Sequence changes in a minibinder and their predicted effects on binding

The target is L-aminoadipate-semialdehyde dehydrogenase-phosphopantetheinyl transferase from Argiope bruennichi.

Target sequence: MVGRLLMRKVVNECLGFPYNEISFSRSSSGKPFLEKCDGFDFNISHHGDFCVLAAEYNCRVGVDVMKVEYRGKETSIEEYFSLMKRLFSSHEWNFIAQPGSEKEQLSRFYRVWCLKESCVKATGFGLAFNLQGLSFSCPTPILNQGIITEDTTVYENGNLKPQWKFEETFLDDNHCVAVATEPVHQENFEEKSMNQKILSFLHLMI

Starting binder sequence: MGAYVVALNKKKYEILISPRGFGASARTIVFDKDEKGEEAFEELVELFEESEESEEAAERFLELLDEIFS

Folding the sequences together gives this model.
């Protein structure tokens, strides 16, 4: 509800629609979308100390935030990773298990999980999606607060998916975030700009 | 252009708003570190975390946003 209300505010400011004229529907997979706002997508996530919303035009959008912490005092990190083995590809496990402190390994674990969730949420295939079929490649090994990492790529069942873009950072020492975007129409990269009111609203928020 | 993002930092009582992702041209709104400012921010977080069933919370959330963007 609150995420939809935040989006109603954004739509009211951008497009001038009265709040009572803004309608949401659900896709066949259950993902909310805005009626009458073709090409505008959004997603929300909250975990730990953060609530995050991401929105974009002419893209599917997913966002996920995760607090990097270990709460299983009765189980070792190795036991925990063993329980989660099936969720990640072998390539991803090689990245996660590289030498480092427990915090460093957990940071890689939650980063890759955050990437997977952002991608799944952008497509709207939550329950029906096999997370193991996605495999992320992270050329930048460490995320840093204040620096946006944009070089991460995803493979689906062994095939590179170059249309997907990922923006990652740490929001603070203990929270990673990933925003996933996928363009809706590849052939219209230059032609489908936002209308004048939307562009003005985005500039005003700077 | 990167995605439009809004992040509420519950620990610092901050709202980050960025029209071009997390690092570009971000505007941070910091609530006062006094009783009134902390209460206002905590109310915003509660409205975000409340169930989707509260129309009163929805109306209050919109009022707070209007104050922020005014």
């Amino acid at each position: 509800m609150v995420g939809r209300l935040l989006m109603r505010k954004v739509v009211n400011e951008c497009l001038g629609f009265p709040y009572n004229e803004i309608s949401f529907s659900r896709s066949s997979s259950g993902k909310p979308f805005l009626e009458k706002c073709d090409g505008f997508d959004f997603n929300i996530s909250h975990h730990g100390d953060f609530c995050v919303l991401a929105a974009e035009y002419n893209c599917r959008v997913g966002v996920d935030v995760m607090k990097v912490e270990y709460r299983g005092k009765e189980t070792s990190i190795e036991e925990y990773f063993s329980l989660m083995k099936r969720l990640f590809s072998s390539h991803e496990w090689n990245f996660i298990a590289q030498p480092g402190s427990e915090k460093e390994q957990l940071s890689r674990f939650y980063r890759v999980w955050c990437l997977k969730e952002s991608c799944v949420k952008a497509t709207g295939f939550g329950l029906a999606f096999n997370l193991q079929g996605l495999s992320f490649s992270c050329p930048t090994p460490i995320l840093n607060q204040g620096i946006i990492t944009e070089d991460t790529t995803v493979y689906e069942n062994g095939n590179l998916k170059p249309q997907w873009k990922f923006e990652e950072t740490f929001l603070d020492d203990n929270h990673c975030v990933a925003v996933a975007t996928e363009p809706v129409h590849q052939e219209n990269f230059e032609e489908k700009s936002m209308n004048q009111k939307i562009l003005s609203f985005l500039h005003l928020m700077i | 252009m990167g995605a439009y993002v809004v992040a509420l930092n519950k620990k610092k009582y901050e709202i980050l708003i960025s029209p071009r992702g997390f690092g570009a041209s971000a505007r941070t709104i910091v609530f006062d570190k006094d009783e009134k400012g902390e209460e206002a921010f905590e109310e915003l977080v509660e409205l975000f975390e409340e169930s989707e069933e509260s129309e009163e919370a929805a109306e209050r959330f919109l009022e707070l946003l209007d104050e922020i963007f005014s």

All structures and outcomes are computational predictions, and none has been tested experimentally.

Tyr4Leu/Val6Ile alters the binder's first strand, where Tyr4 and Val6 form backbone hydrogen bonds with target Ala55 and Leu53, and Tyr4 also rests against target Ala55 and Leu202. The mutant should bind more avidly than the starting design, and it becomes the incumbent. Both backbone bonds survive a shift in pose, and Leu4 also reaches target Ile198. Aliphatic side chains plausibly suit this nonpolar surface, although neither change is tested alone.

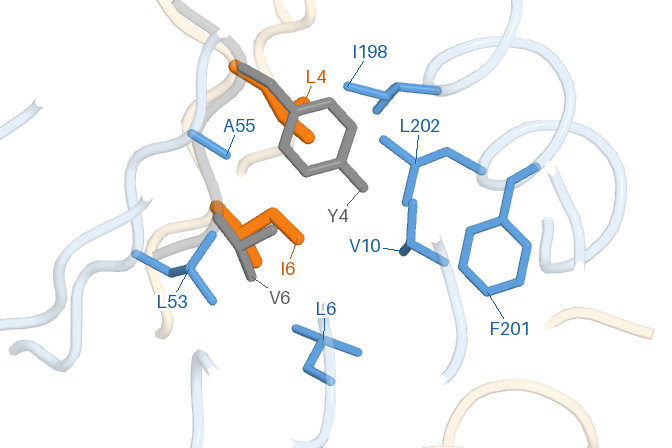
Tyr4Leu/Val6Ile near target Leu53, Ala55, Ile198 and Leu202, with old side chains gray, new ones orange and target residues blue. Only one of the repeated predictions is pictured each time, with dashes for its possible hydrogen bonds; the text follows the consensus of the predictions, so the two can differ.

Leu8Trp/Glu55Met replaces a strand leucine that touches and backbone-pairs with target Cys51, and a helix glutamate that contacts target Leu5 and forms a salt bridge with target Arg8. These changes are predicted to weaken binding, so the incumbent stays. Trp8 retains Cys51, but Met55 has no lasting partner, and binder Lys10 loses its hydrogen bond to target Gly48. The bulky indole may push the strand's end out of position.

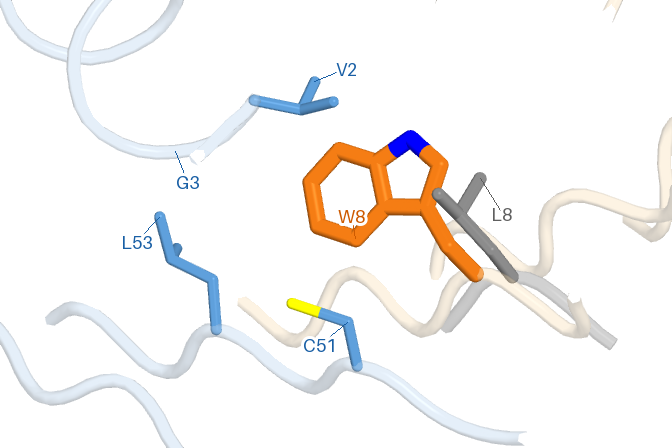
Leu8Trp beside target Val2, Cys51 and Leu53.

In Ala3Trp/Asn9Glu/Phe69Ile, the original Ala3 grazes the target around Ala55 and Val179, Asn9 lies against target Phe50, and Phe69 meets target Met205. Following these changes, the binder is expected to bind far more weakly, and they are dropped. No reliable complex is modelled, so contacts cannot distinguish among crowding at position 3, an unsuitable side chain at 9 and lost bulk at 69.

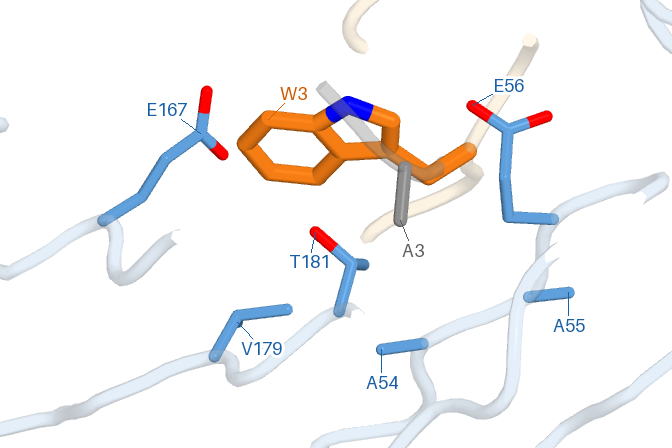
Ala3Trp, overlaid on the earlier pose, near target Ala55, Glu167 and Val179.

Gly2Met/Lys10Tyr changes two loop residues. Gly2 only brushes target Glu56 and Glu167, while Lys10 hydrogen-bonds to the backbones of target Gly48 and Asp49 and touches Asp49 and Cys51. The mutant should bind less avidly than the incumbent and is set aside. Met2 gains target Glu167 and Tyr10 gains target Phe50, but the Gly48 bond disappears. Extra packing seems a poor exchange for that polar anchor.

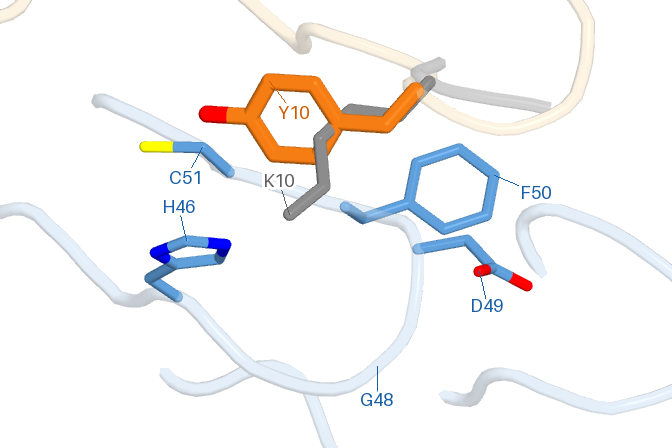
Lys10Tyr among target Gly48, Asp49, Phe50 and Cys51.

Asn9Leu/Pro19Val/Arg27Asp/Ser51Thr affects Asn9 against target Phe50, Arg27 against target Ile206, and Pro19 and Ser51, which lie at the fringes of target Leu199 and of target Val2 and Leu5, respectively. The combination is predicted to weaken binding greatly and is not kept. It yields no trustworthy placement, leaving the cause open, though it shares the loss of Asn9 with the earlier variant that could not be placed.

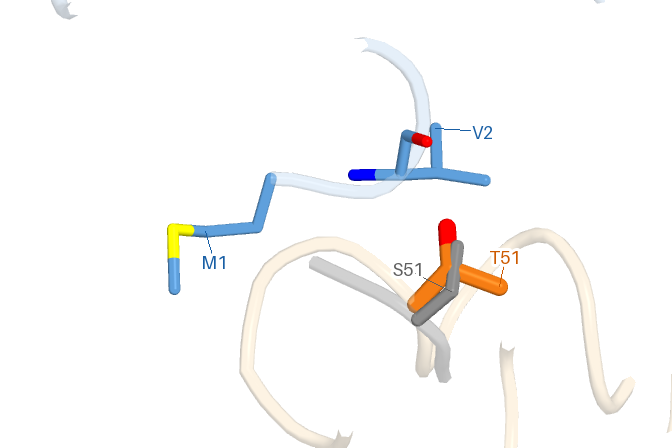
Ser51Thr, overlaid on the earlier pose, near target Met1 and Val2.

Leu4Lys/Val5Met/Lys11Tyr replaces Leu4, which sits against target Ala55, Ile198 and Leu202, Val5, which skims the target strand around Ala54, and Lys11, which touches target Asp49. With these changes, predicted binding is much weaker, and the incumbent stands. The binder's position is too uncertain to assign contacts. Placing a charge on a nonpolar patch and removing one beside an aspartate are both plausible costs.

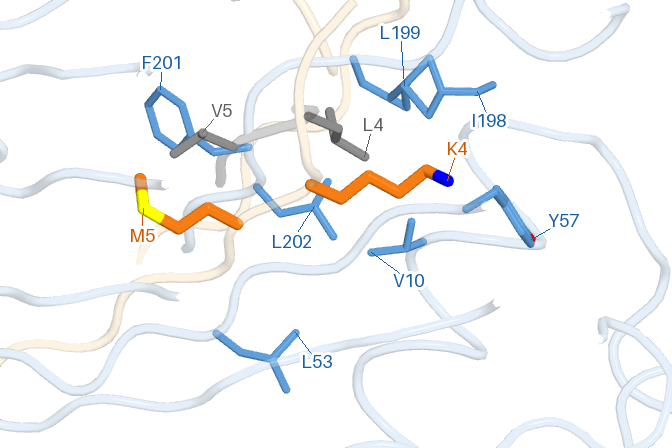
Leu4Lys/Val5Met with target Leu53, Ile198, Phe201 and Leu202.

Gly2Pro/Leu8Phe/Phe48Tyr/Glu52Asp combines changes at the marginal Gly2, at Leu8 and Phe48, which both meet target Cys51, and at Glu52, which touches target Val2 and Ile44 and hydrogen-bonds to target His46. This mutant should bind less avidly than the incumbent, which is retained. Phe8 keeps Cys51, Pro2 bonds to target Asn195, Tyr48 reaches several more nonpolar residues, and Asp52 trades His46 and Ile44 for a salt bridge with target Arg4. These gains do not explain the decline, though Phe8 again puts a ring at position 8.

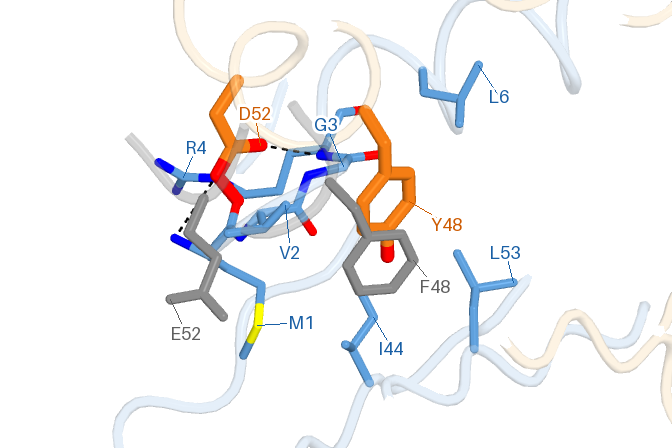
Phe48Tyr/Glu52Asp near target Val2, Arg4, Ile44 and Leu53.

Lys10Arg/Gly21Asp/Glu55Ala involves Lys10 at the target's Gly48–Asp49 loop, Gly21 just within reach of target Glu167, and Glu55 at target Leu5 and Arg8. The changes are predicted to weaken binding and are discarded. In a shifted pose, Asp21 and Ala55 make no persistent contact, while Arg10 holds target Asp49 but loses Gly48 and Cys51. Positive charge alone apparently does not reproduce the fit of lysine.

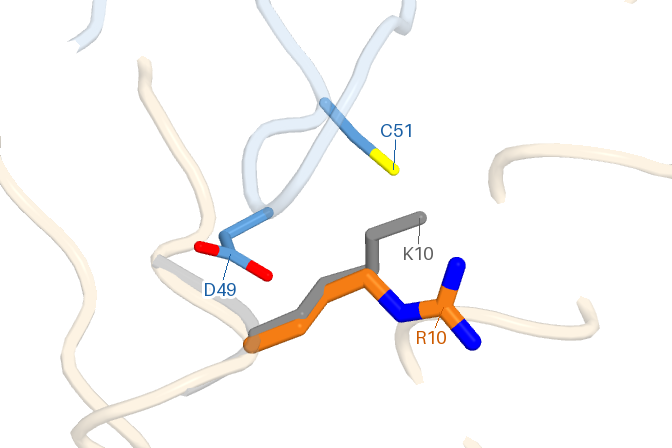
Lys10Arg beside target Asp49 and Cys51, with the old binder overlaid on the new pose.

Lys11Ala/Gly21His changes the lysine touching target Asp49 and the glycine near target Glu167. Afterwards, the binder is expected to bind about as strongly as before, and the incumbent is unchanged. Ala11 still meets Asp49 and His21 reaches target Ile148, while binder Leu4, Phe22 and Phe61 each lose a nonpolar contact. Gains and losses may cancel, and lysine seems dispensable at position 11 in this setting.

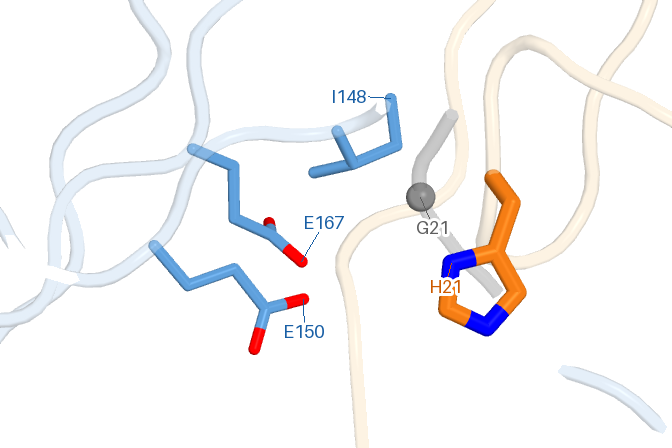
Gly21His near target Ile148, Glu150 and Glu167.

In Asn9Asp/Glu49Lys, the outgoing Asn9 rests on target Phe50, and Glu49 lightly touches target His46 and Cys51. The mutant should bind far less avidly than the incumbent and is rejected. No dependable complex emerges. Aspartate could be repelled by the nearby target Asp49, but neutral leucine fared similarly, which hints at a need for asparagine itself. The charge reversal at binder position 49 may also contribute.

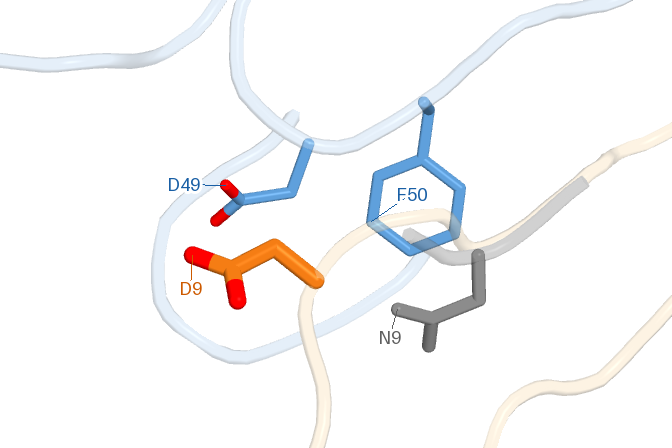
Asn9Asp, overlaid on the earlier pose, beside target Asp49 and Phe50.

Met1Arg/Ala7Val/Glu55Tyr/Asp66Ala replaces Glu55, the partner of target Leu5 and Arg8, and three residues with only glancing contacts: Met1 near target Glu56 and Glu167, Ala7 near target Cys51 and Val52, and Asp66 near target Met205. The set is predicted to strengthen binding and becomes the incumbent. As the pose shifts, Val7 settles against target Phe50, Val52 and Leu171, Ala66 meets target Met7, and binder Lys11 forms a salt bridge with target Asp49. Tyr55 has no stable partner, and Arg1 lies near the like-charged target Lys165. Fuller nonpolar packing at position 7 is a likely contributor, and the Glu55 salt bridge appears expendable.

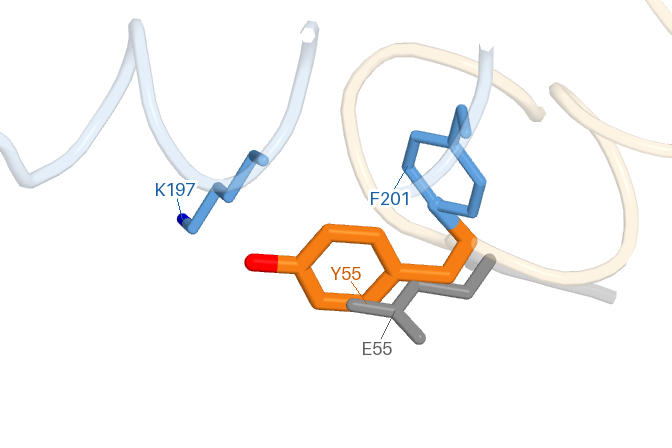
Glu55Tyr with target Lys197 and Phe201, the old binder overlaid on the new pose.

Tyr55Phe/Glu56Arg alters two residues of the binder's second helix, neither in steady contact with the target. Following these changes, predicted binding is about as strong as before, so they are not adopted. Phe55 lies along target Phe24, Ser25 and Arg26, while Arg56 stays free. The new packing may be offset as binder Phe48 leaves target Leu53 and binder Ala66 leaves target Met7.

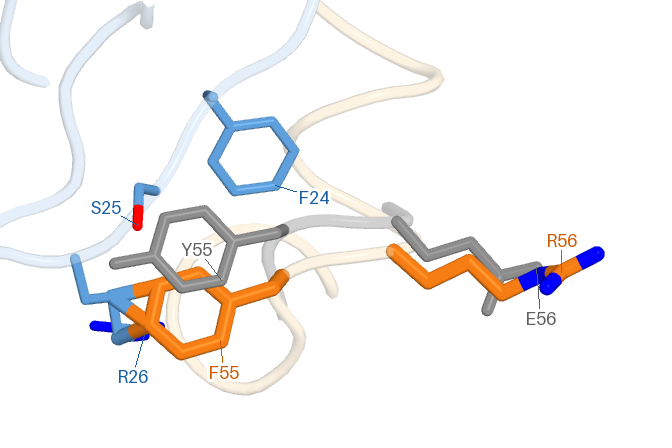
Tyr55Phe/Glu56Arg near target Phe24, Ser25 and Arg26, with the old binder overlaid on the new pose.

Arg1Lys/Arg27Glu/Glu59Lys changes Arg1, close to target Lys165, and two residues that now lack any consistent partner. The mutant should bind much as the incumbent does, and the incumbent remains. Lys1 makes a backbone hydrogen bond to target Lys165, Glu27 bonds to the backbone of target Met1, and Lys59 touches target Tyr19. These contacts are probably too peripheral to add much.

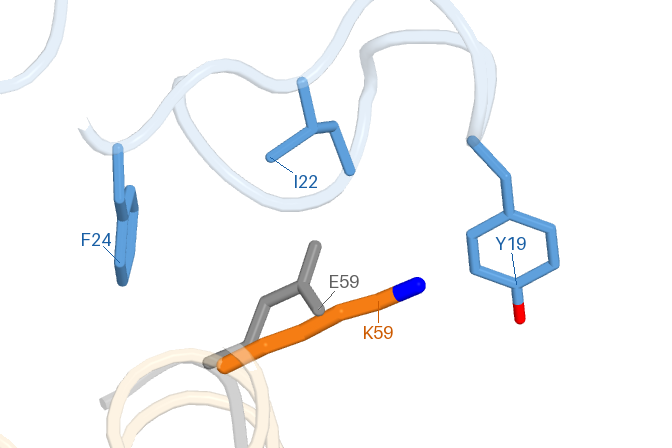
Glu59Lys near target Tyr19, Ile22 and Phe24, with the old binder overlaid on the new pose.

Ile17Pro/Phe48Tyr/Glu52Phe replaces Ile17, a strand residue off the interface, Phe48, nestled among target Ile44, His46, Cys51, Val52 and Leu53, and Glu52, which touches target Ile44. The changes are predicted to weaken binding sharply and are abandoned. Tyr48 retains only Cys51 and Leu53, and neither Pro17 nor Phe52 holds the target. A hydroxyl may suit this largely nonpolar site poorly, and proline, lacking an amide hydrogen, could disrupt the binder's own sheet.

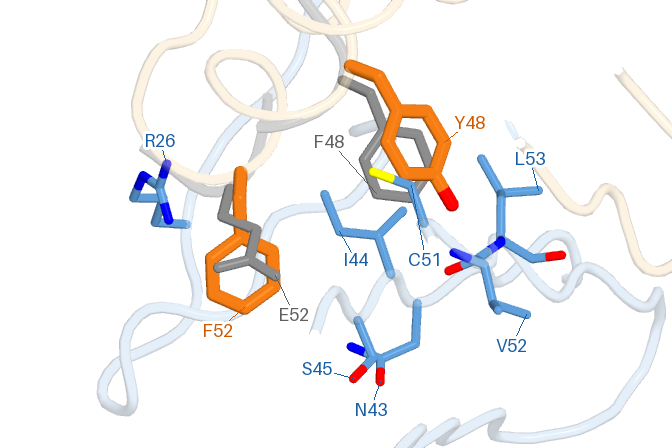
Phe48Tyr/Glu52Phe near target Ile44, Cys51, Val52 and Leu53, with the old binder overlaid on the new pose.

Leu4Phe/Glu59Val changes Leu4, which touches and backbone-pairs with target Ala55, and the unengaged Glu59. With both in place, the binder is expected to bind about as strongly as before, and the incumbent is kept. Phe4 preserves the pairing and adds target Leu202, whereas Val59 finds no partner. Position 4 seems to accept nonpolar side chains of several shapes.

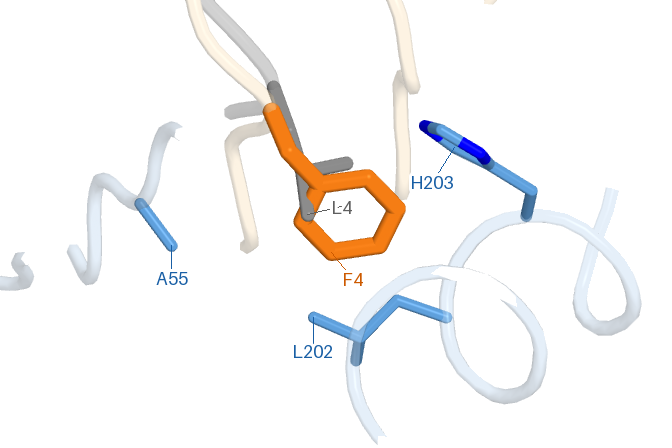
Leu4Phe near target Ala55, Leu202 and His203, with the old binder overlaid on the new pose.

Arg1Lys/Ile6Tyr/Leu8Tyr/Glu49Leu involves Arg1 near target Lys165, Ile6 and Leu8 paired with and resting on target Leu53 and Cys51, and Glu49 against target His46. The mutant should bind much less avidly than the incumbent and is not pursued. Both tyrosines keep their pairing, and Tyr6 adds target Ile206, but Lys1 and Leu49 make only faint contact, and the salt bridge from binder Lys11 to target Asp49 breaks. Two rings on one face of the strand may crowd the interface. Arg1Lys is less suspect, having appeared in a neutral variant.

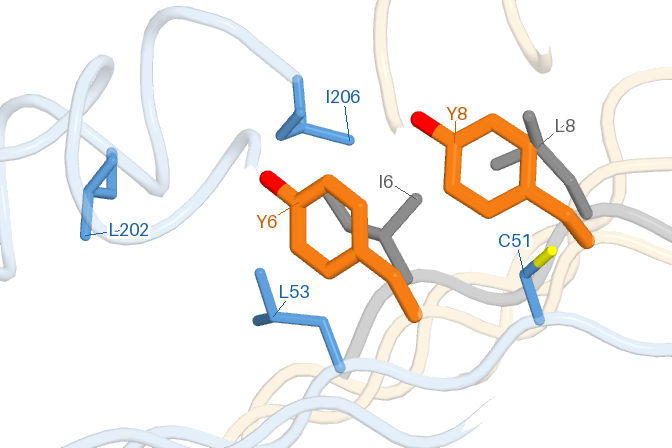
Ile6Tyr/Leu8Tyr with target Cys51, Leu53 and Ile206, the old binder overlaid on the new pose.

Leu4Met/Ala58Leu/Ser70Phe replaces Leu4 at target Ala55, Ala58, which has no regular contact, and the terminal Ser70, which touches target Leu6. These changes are predicted to strengthen binding, and the variant becomes the incumbent. Met4 keeps the contacts of leucine, Leu58 reaches target Phe24 and Phe42, and Phe70 lies against target Val10 and Leu204. The two enlarged side chains probably bury nonpolar surface that the smaller ones left uncovered, though no change is isolated.

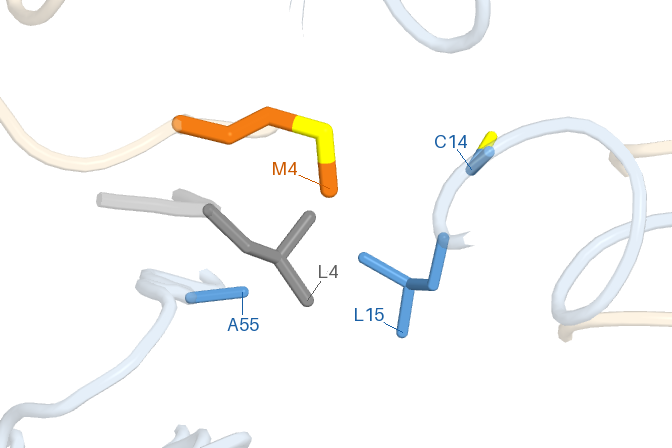
Leu4Met near target Cys14, Leu15 and Ala55.

Lys10Met/Phe22Leu changes Lys10, bonded to target Gly48 and Asp49, and Phe22, which covers target Ile148, Glu167, Thr169, Leu171, Val177 and Val179. Following these changes, the binder is expected to bind more weakly, and the incumbent holds. Met10 touches more residues but, like tyrosine and arginine, loses the Gly48 bond. Leu22 gains target Glu168 and a backbone bond to Glu167 but gives up Thr169, Leu171 and Val177, suggesting that it underfills the patch.

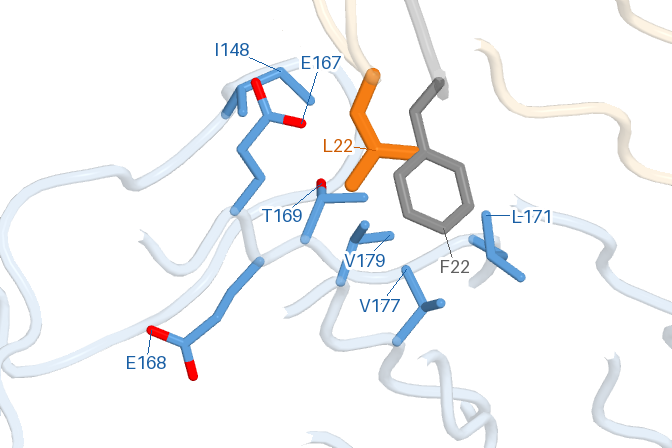
Phe22Leu among target Ile148, Thr169, Leu171, Val177 and Val179.

The best design carries Met1Arg/Tyr4Met/Val6Ile/Ala7Val/Glu55Tyr/Ala58Leu/Asp66Ala/Ser70Phe. It is predicted to bind far more strongly than the starting design, with a confidently modelled interface.

Final binder sequence: RGAMVIVLNKKKYEILISPRGFGASARTIVFDKDEKGEEAFEELVELFEESEESYEALERFLELLAEIFF

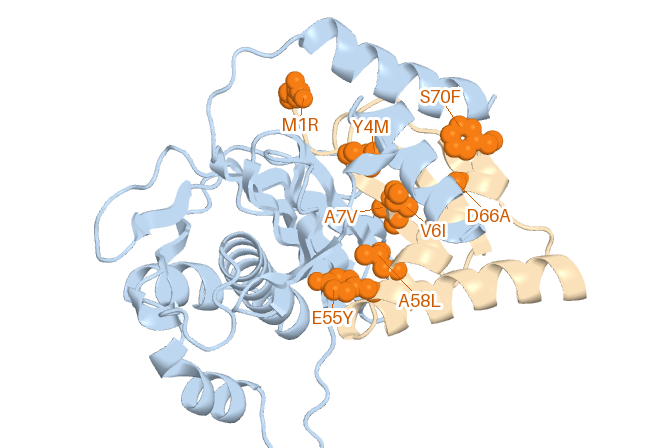
The final complex, with the target pale blue, the binder pale orange and side chains that differ from the start as orange spheres.

For this target, the predictions favor a binder strand whose positions 4, 6, 8 and 10 pair through the backbone with target Ala55, Leu53, Cys51 and Asp49. The preferred side chains are nonpolar at 4, branched and aliphatic at 6, 7 and 8, asparagine at 9, and lysine at 10, the only residue tried there that bonds to target Gly48. Around the strand, they favor Phe22 on the patch containing target Leu171 and Val179, Phe48 between target Ile44 and Leu53, and Glu49 and Glu52 beside target His46. Large, mostly nonpolar residues extend the interface, with Leu58 and, in the final model, Tyr55 near target Phe24, and Phe69 and Phe70 at target Met205 and Leu204.

The predictions disfavor charge at binder position 4, aromatic rings at 6 and 8, replacement of Asn9 or Lys10, a smaller side chain at 22, tyrosine at 48 and proline within a strand. Every variant combines several changes, so these preferences remain inferences.